Reading mutations in a nanobody against FliT

An aspartate sits among leucines and aromatic rings on the helical surface of the target, the flagellar biosynthesis protein FliT from Thauera. The binder is a nanobody of 125 residues, with binding loops CDR1, CDR2 and CDR3. Every structure and binding outcome here is computed rather than measured.

Target sequence: MRDLQTVVLAGYETLLRHCAQMLEAARADDWGRLLAYESAYIDTVERLGRMEAGLALDATGRERKAGLLERILEHDFEIRERLLARREELGRLISVAERGHLAGRAYRSQQPLALPDERAEPLPGMP

Starting nanobody: DVQLVESGGGLVQPGGSLRLSCAASGFTDSIIAMGWFRQAPGKEREFIGAISIASGRKYYAVSEKGRFTISRDNSKNTLYLQMNSLRPEDTAVYYCAASDRPLLGFWLSNRYNYWGQGTLVTVSS

The predicted pose of the binder on its target:
Amino acid sequence: MRDLQTVVLAGYETLLRHCAQMLEAARADDWGRLLAYESAYIDTVERLGRMEAGLALDATGRERKAGLLERILEHDFEIRERLLARREELGRLISVAERGHLAGRAYRSQQPLALPDERAEPLPGMP
Amino acid sequence: DVQLVESGGGLVQPGGSLRLSCAASGFTDSIIAMGWFRQAPGKEREFIGAISIASGRKYYAVSEKGRFTISRDNSKNTLYLQMNSLRPEDTAVYYCAASDRPLLGFWLSNRYNYWGQGTLVTVSS
């Protein structure tokens, strides 16, 4: 038996799995895998939106969905914190390299320090 | 459907405090998060912070931590922004926003699909 509510809740469980994989990739500084899992996440959001259209979940289903979304939101902001920490780390590394080059080697100090930034990643960027 | 109305903006002196309110109506079970943003003239809309609807957990932009506090009154469907130690650079239109989409990046304004009209805060001596 496959009622529509069960299928929709499984979709939200898939979203949580994908964002947990994104968080694991962020923790490991594996930004390529983070982008791959983000793509899977977005694909799942689109499918879930079509399946959920016009569906009214019962009270138990709404509670389960809220719990899954809360976990997703927690992962989202932890991913953000790691993105911000990575940007700051890269900024410090560039500054150290620039101070070490007194022999006339110019590091391109005008390049943005925005990694992960809009030029390098499809993920939501830093301000 | 979902409507957000900000209030509480106005003129305040540097060092002062101000409390913004966002009255929400038509709220649905699908709302995941609410947030506060601001936009100064000529600048991009800036994330201030967000609150999870399910748990009440709060998330702040690092630059605003310690001066601004988000709270929510569930019985009145009202979101608040308490702003302390205000400075002239806090002058902006402040927006309340809500999202019912499970898209990641809830510090980004394009992830929010419901917006108030904004309330102006002017910090000037």

That aspartate, FliT's Asp76, forms hydrogen bonds with the CDR3 backbone in the starting model, while CDR2 meets FliT's Glu70 and Glu74. Each step mutates the best design so far and is compared with it.

Q: Binder Phe106 rests against target Leu73 and Phe77, its backbone bonded to Asp76, while binder Arg111 has no steady contact. Does F106E+R111Y enhance predicted affinity?

A: No, predicted affinity is diminished, and the starting design stays. The variant cannot be placed reliably. A carboxylate probably suits this hydrophobic patch poorly, though either mutation could contribute.

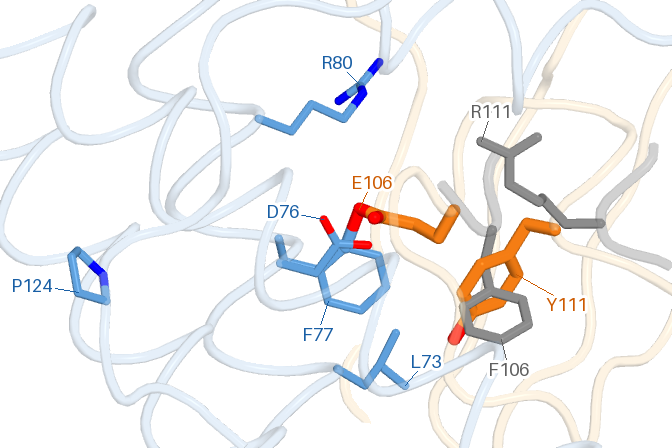
F106E+R111Y is shown with target Leu73, Asp76 and Phe77, with old side chains gray, new ones orange and target residues blue. Each close-up shows one of several predicted models, with close polar atoms joined by dashes; the text counts only contacts that most of the models share.

Q: Binder Gly105 hydrogen-bonds to target Asp76 through its backbone, and binder Arg111 lacks a regular partner. What happens to binding with G105L+R111K?

A: It is predicted to fall sharply, so the pair is dropped. No dependable arrangement emerges. Leucine may be awkward beside the acidic aspartate, but its effect is not isolated.

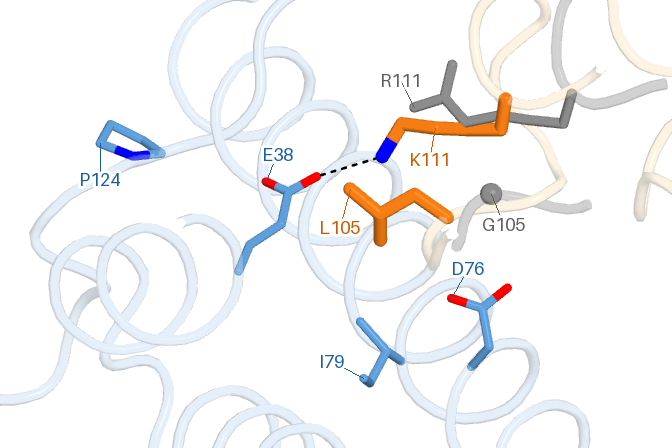
G105L+R111K is shown with target Glu38, Asp76 and Ile79.

Q: Binder Arg101, in CDR3, makes no lasting contact with FliT. Is R101T likely to hurt the interaction?

A: No, it is predicted to help, and it is carried forward. Thr101 only grazes target Val45, which hardly explains the gain. A shorter, uncharged side chain may let the loop settle more easily.

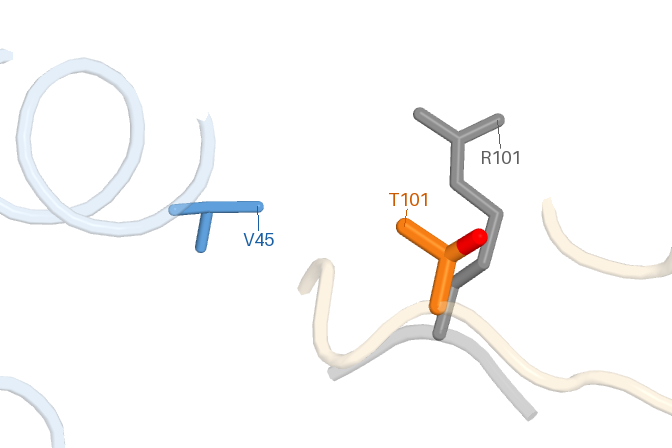
R101T is shown with target Val45.

Q: Binder Leu104 nestles among target Cys19, Met22, Tyr41 and Asp76. Is L104V a neutral change?

A: No, it is strongly detrimental in the prediction and is set aside. Val104 keeps only Met22 and Tyr41. The nanobody shifts, its Arg111 gaining a salt bridge to target Glu38 and its Trp107 leaving target Phe77. Valine is probably too short to fill the space.

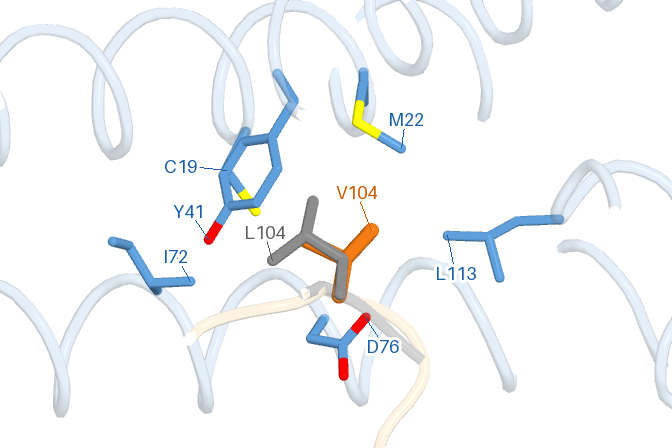
L104V is shown with target Cys19, Met22, Tyr41 and Asp76, the old binder laid onto the new pose.

Q: Binder Gly105 bonds to target Asp76, and binder Trp107 lies against target Asp76, Phe77 and Arg80. Is G105Y+W107M likely to be harmful?

A: Yes, the predicted harm is large, and neither mutation is kept. The new contacts are uncertain. Losing the broad indole ring, adding a bulky tyrosine, or both could be responsible.

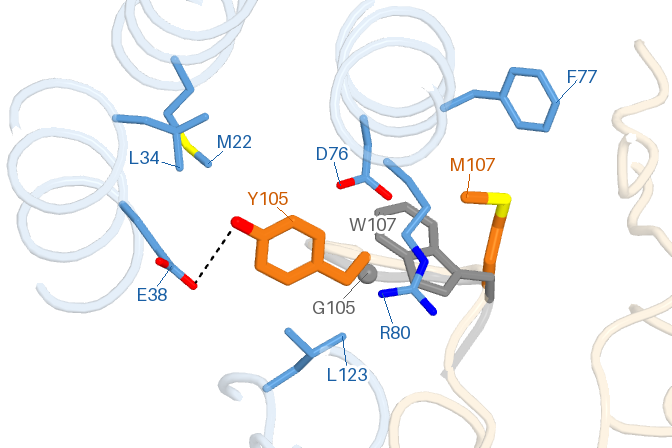
G105Y+W107M is shown with target Glu38, Asp76, Phe77 and Arg80.

Q: In CDR2, Ala54 brushes target Ala66, while Tyr59 hydrogen-bonds to target Glu70 and touches Leu73 and Phe77. Does A54W+Y59V enhance affinity over the best design so far?

A: No, predicted affinity is greatly diminished, and the pair is dropped. The model finds no trustworthy placement. Valine lacks tyrosine's ring and hydroxyl, and tryptophan may crowd the helix, but these effects cannot be separated.

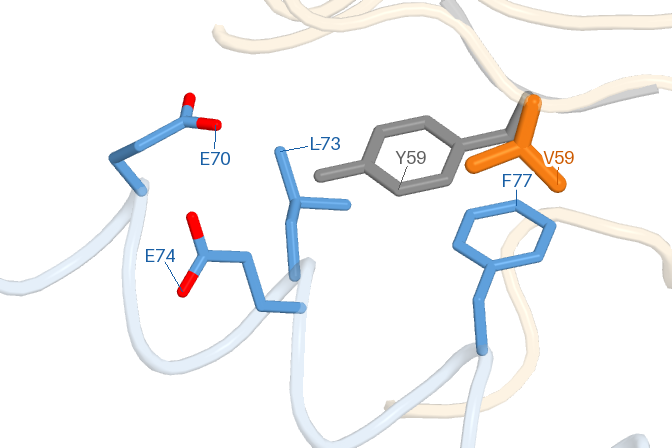
Y59V is shown with target Glu70, Leu73 and Phe77, the variant laid onto the earlier design's pose.

Q: Binder Pro102 touches target Leu15 and Val45, with a backbone hydrogen bond to Tyr41. Binder Leu103 also meets Val45. What happens to binding with P102W+L103I?

A: It is expected to go down steeply, so neither mutation stays. Both positions keep their contacts, and Trp102 adds target Tyr12, Lys65, Leu69 and Ile72. The contacts therefore do not explain the loss. Proline's rigidity may help shape the loop, or isoleucine's branching may strain it.

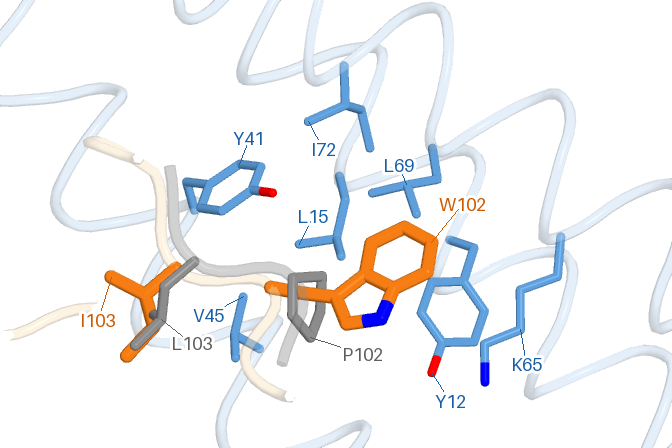
P102W+L103I is shown with target Tyr12, Leu15, Tyr41 and Val45.

Q: Binder Tyr59 hydrogen-bonds to target Glu70 and leans on Leu73 and Phe77. Would Y59F, which removes only the hydroxyl, hurt the interaction?

A: Yes, it is predicted to hurt badly, and tyrosine stays. Phe59 retains the ring contacts but loses the hydrogen bond, and the nanobody moves, bringing its Pro102 against target Tyr12. The hydroxyl may help hold CDR2 in position.

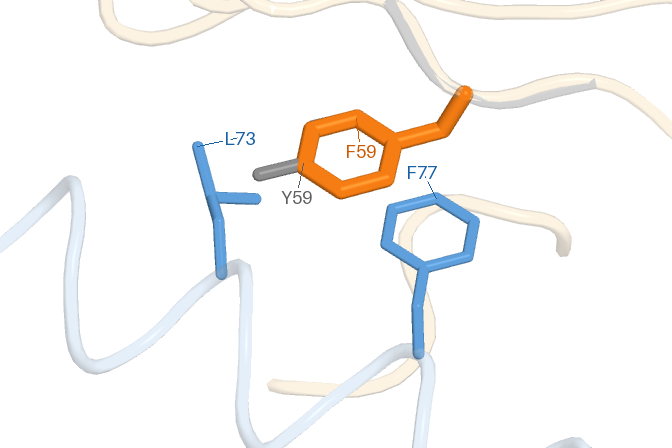
Y59F is shown with target Leu73 and Phe77, the old binder laid onto the new pose.

Q: Binder Ser55 touches and hydrogen-bonds to target Glu70, and binder Trp107 covers target Asp76, Phe77 and Arg80. Is S55D+W107S neutral for binding?

A: No, it is modelled as highly detrimental and is discarded. The complex has no reliable geometry. Aspartate may repel Glu70, and serine cannot cover tryptophan's surface, so either could be at fault.

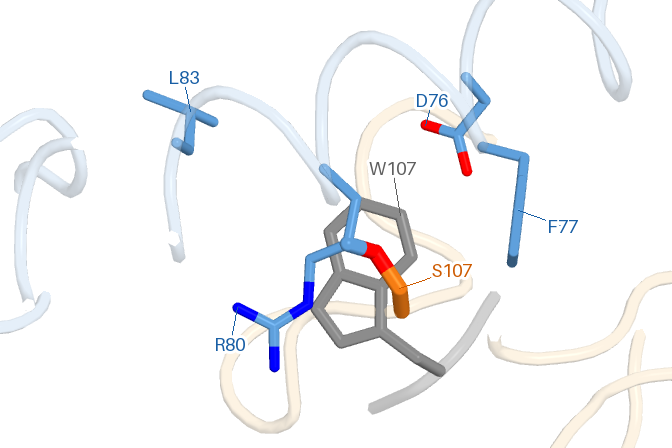
W107S is shown with target Asp76, Phe77 and Arg80.

Q: Binder Ala54 just reaches target Ala66, and binder Leu103 sits against target Val45. Is A54V+L103F likely to be harmful?

A: Yes, predicted binding is much weaker, and the pair is left behind. Val54 presses on Ala66 and Phe103 still meets Val45, but the nanobody sits differently. These contacts offer no clear explanation, although the added bulk may displace it.

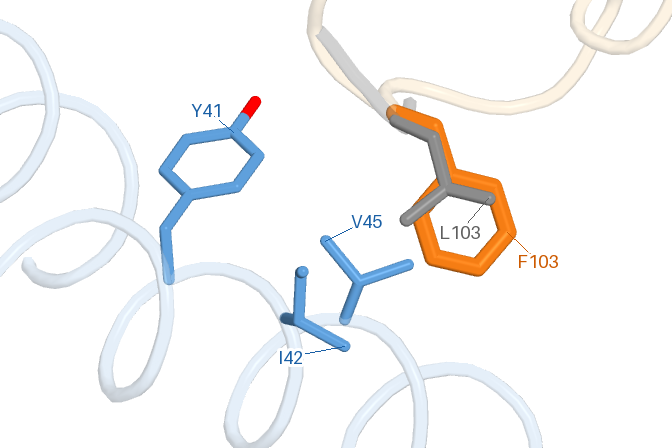
L103F is shown with target Tyr41, Ile42 and Val45.

Q: Binder Leu104 contacts target Cys19, Met22, Tyr41 and Asp76, and binder Gly105 bonds to that aspartate. Does L104N+G105I enhance affinity?

A: No, computed affinity is much diminished, and both are rejected. The nanobody's placement is uncertain. Polar asparagine probably suits leucine's largely hydrophobic surroundings poorly, and isoleucine may also distort the loop.

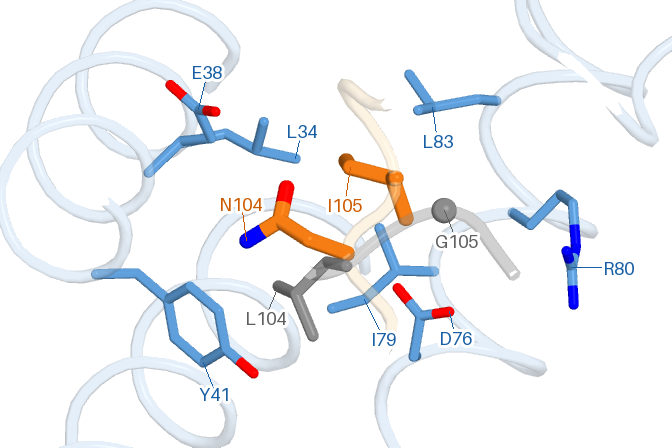
L104N+G105I is shown with target Glu38, Tyr41 and Asp76.

Q: Binder Ser55 lies against target Glu70 and hydrogen-bonds to it. What happens to binding with S55N alone?

A: It is predicted to drop a long way, so the mutation is not adopted. No convincing complex results. Asparagine can donate hydrogen bonds too, which suggests that its size or geometry is the difficulty.

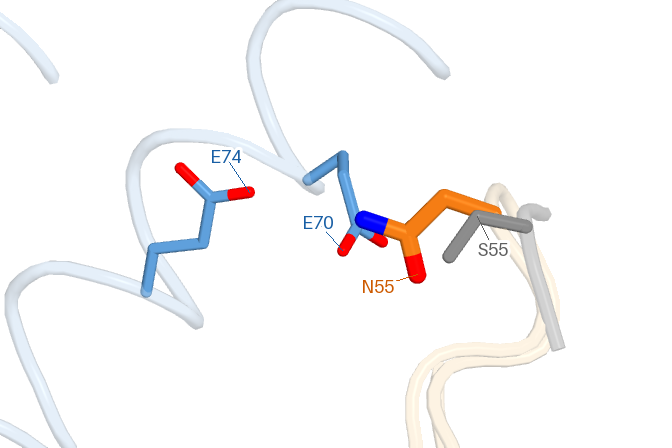
S55N is shown with target Glu70 and Glu74, the variant laid onto the earlier design's pose.

Q: Binder Phe106 spans target Leu73 and Phe77, with its backbone bonded to Asp76. Is F106I likely to hurt the interaction?

A: Yes, it is expected to hurt, and phenylalanine stays. Ile106 keeps Leu73 and the backbone bond but loses Phe77, while a shift brings binder Pro102 onto target Tyr12. Hydrophobicity alone seems insufficient without the aromatic ring's reach.

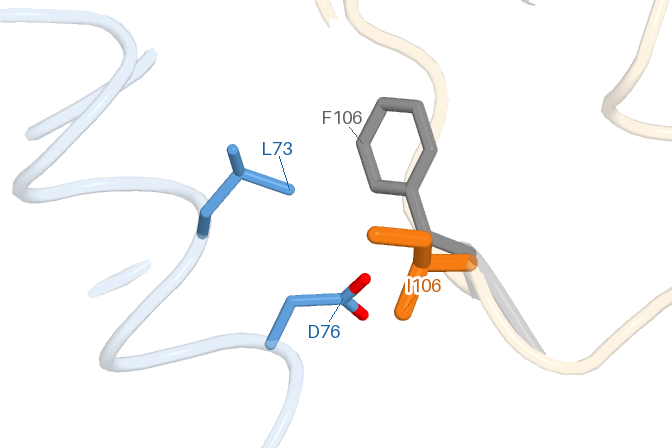
F106I is shown with target Leu73 and Asp76, the old binder laid onto the new pose.

Q: Binder Ser55 hydrogen-bonds to target Glu70, while Ser99 in CDR3 has no stable contact. Is S55G+S99K a neutral change?

A: No, it is predicted to be beneficial, and both mutations join R101T. Gly55 bonds to Glu70 through its backbone, and Lys99 skims target Leu73. Binder Phe106 gains packing against target Asp76, while binder Phe47 and Trp107 lose target Phe77. Glycine may allow a closer approach, and lysine may complement the acidic surface, but neither can be credited alone.

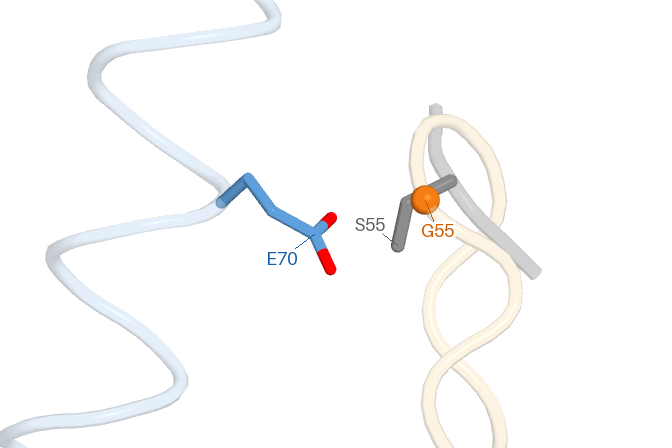
S55G is shown with target Glu70.

Q: Binder Ile32, in CDR1, rests on target Leu69 and Leu73. Is I32D likely to be harmful?

A: Yes, it is predicted to be harmful and is not kept. Asp32 retains only Leu69. The nanobody shifts, its Ala54 meeting target Ala66 and its Leu104 leaving target Cys19. The leucines probably cannot compensate a carboxylate for the water it loses.

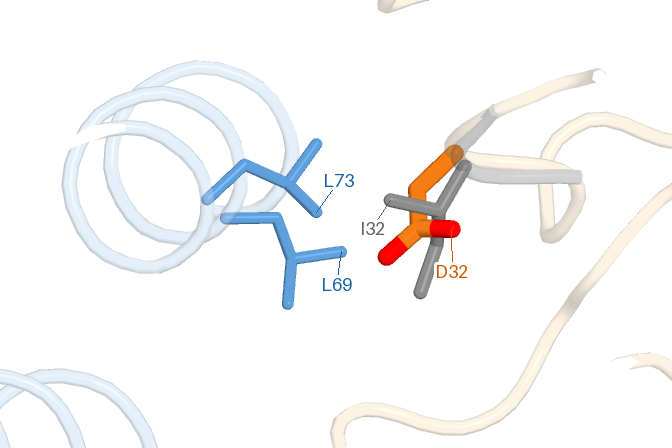
I32D is shown with target Leu69 and Leu73.

Q: Binder Ile32 touches target Leu69 and Leu73, and binder Gly105 has its backbone bond to target Asp76. Does I32F+G105H enhance affinity over the best design so far?

A: Yes, predicted affinity is enhanced, and both are kept. Phe32 contacts the same leucines, while His105 preserves the backbone bond and adds a hydrogen bond to target Glu38. That polar partner may explain why histidine is accommodated, though better packing by Phe32 could also supply the gain.

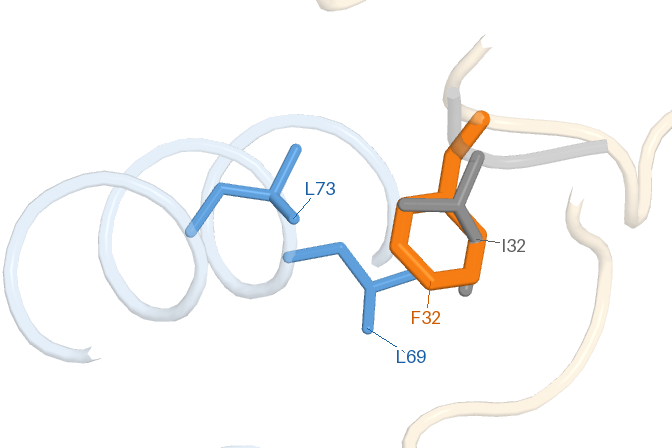
I32F is shown with target Leu69 and Leu73.

The best design overall carries I32F+S55G+S99K+R101T+G105H. It is predicted to bind far better than the start, and its interface is modelled with confidence.

Final nanobody: DVQLVESGGGLVQPGGSLRLSCAASGFTDSIFAMGWFRQAPGKEREFIGAISIAGGRKYYAVSEKGRFTISRDNSKNTLYLQMNSLRPEDTAVYYCAAKDTPLLHFWLSNRYNYWGQGTLVTVSS

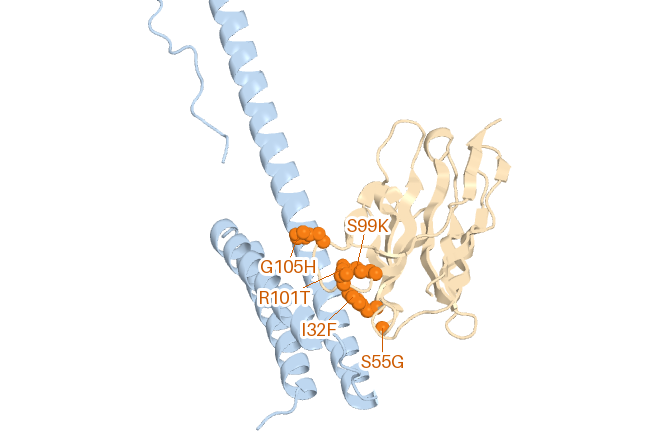
The whole final complex is shown with the target pale blue, the binder pale orange and the side chains that differ from the start as orange spheres.

Against FliT, the predictions favor a largely hydrophobic CDR3 whose backbone at positions 105 and 106 bonds to target Asp76. Binder position 104 needs leucine's reach toward target Met22 and Tyr41, and position 106 prefers an aromatic ring over target Leu73 and Phe77. The binder's Pro102, Leu103 and Trp107 complete this surface, although they are varied only in pairs. Position 105 accepts histidine, which bonds to target Glu38, whereas variants with leucine, isoleucine or tyrosine there fare poorly, each alongside another mutation. Threonine is preferred to arginine at 101.

Elsewhere on the binder, the predictions favor a hydrophobic residue at 32 against the target's leucines and a very small one at 55 beside target Glu70, with glycine there and lysine at 99 favored as a pair. Tyrosine is preferred at 59, though its bond to Glu70 is absent from the final model and may not be the whole reason. Salt bridges link binder Asp29 to target Arg62 and binder Arg57 to target Glu74, but no step tests them.

The predictions argue against placing acidic residues on the hydrophobic patches, trimming binder Leu104, Phe106 or Tyr59, and enlarging position 55. Added bulk also calls for caution, since a variant can touch more of FliT and still be predicted to bind much less well.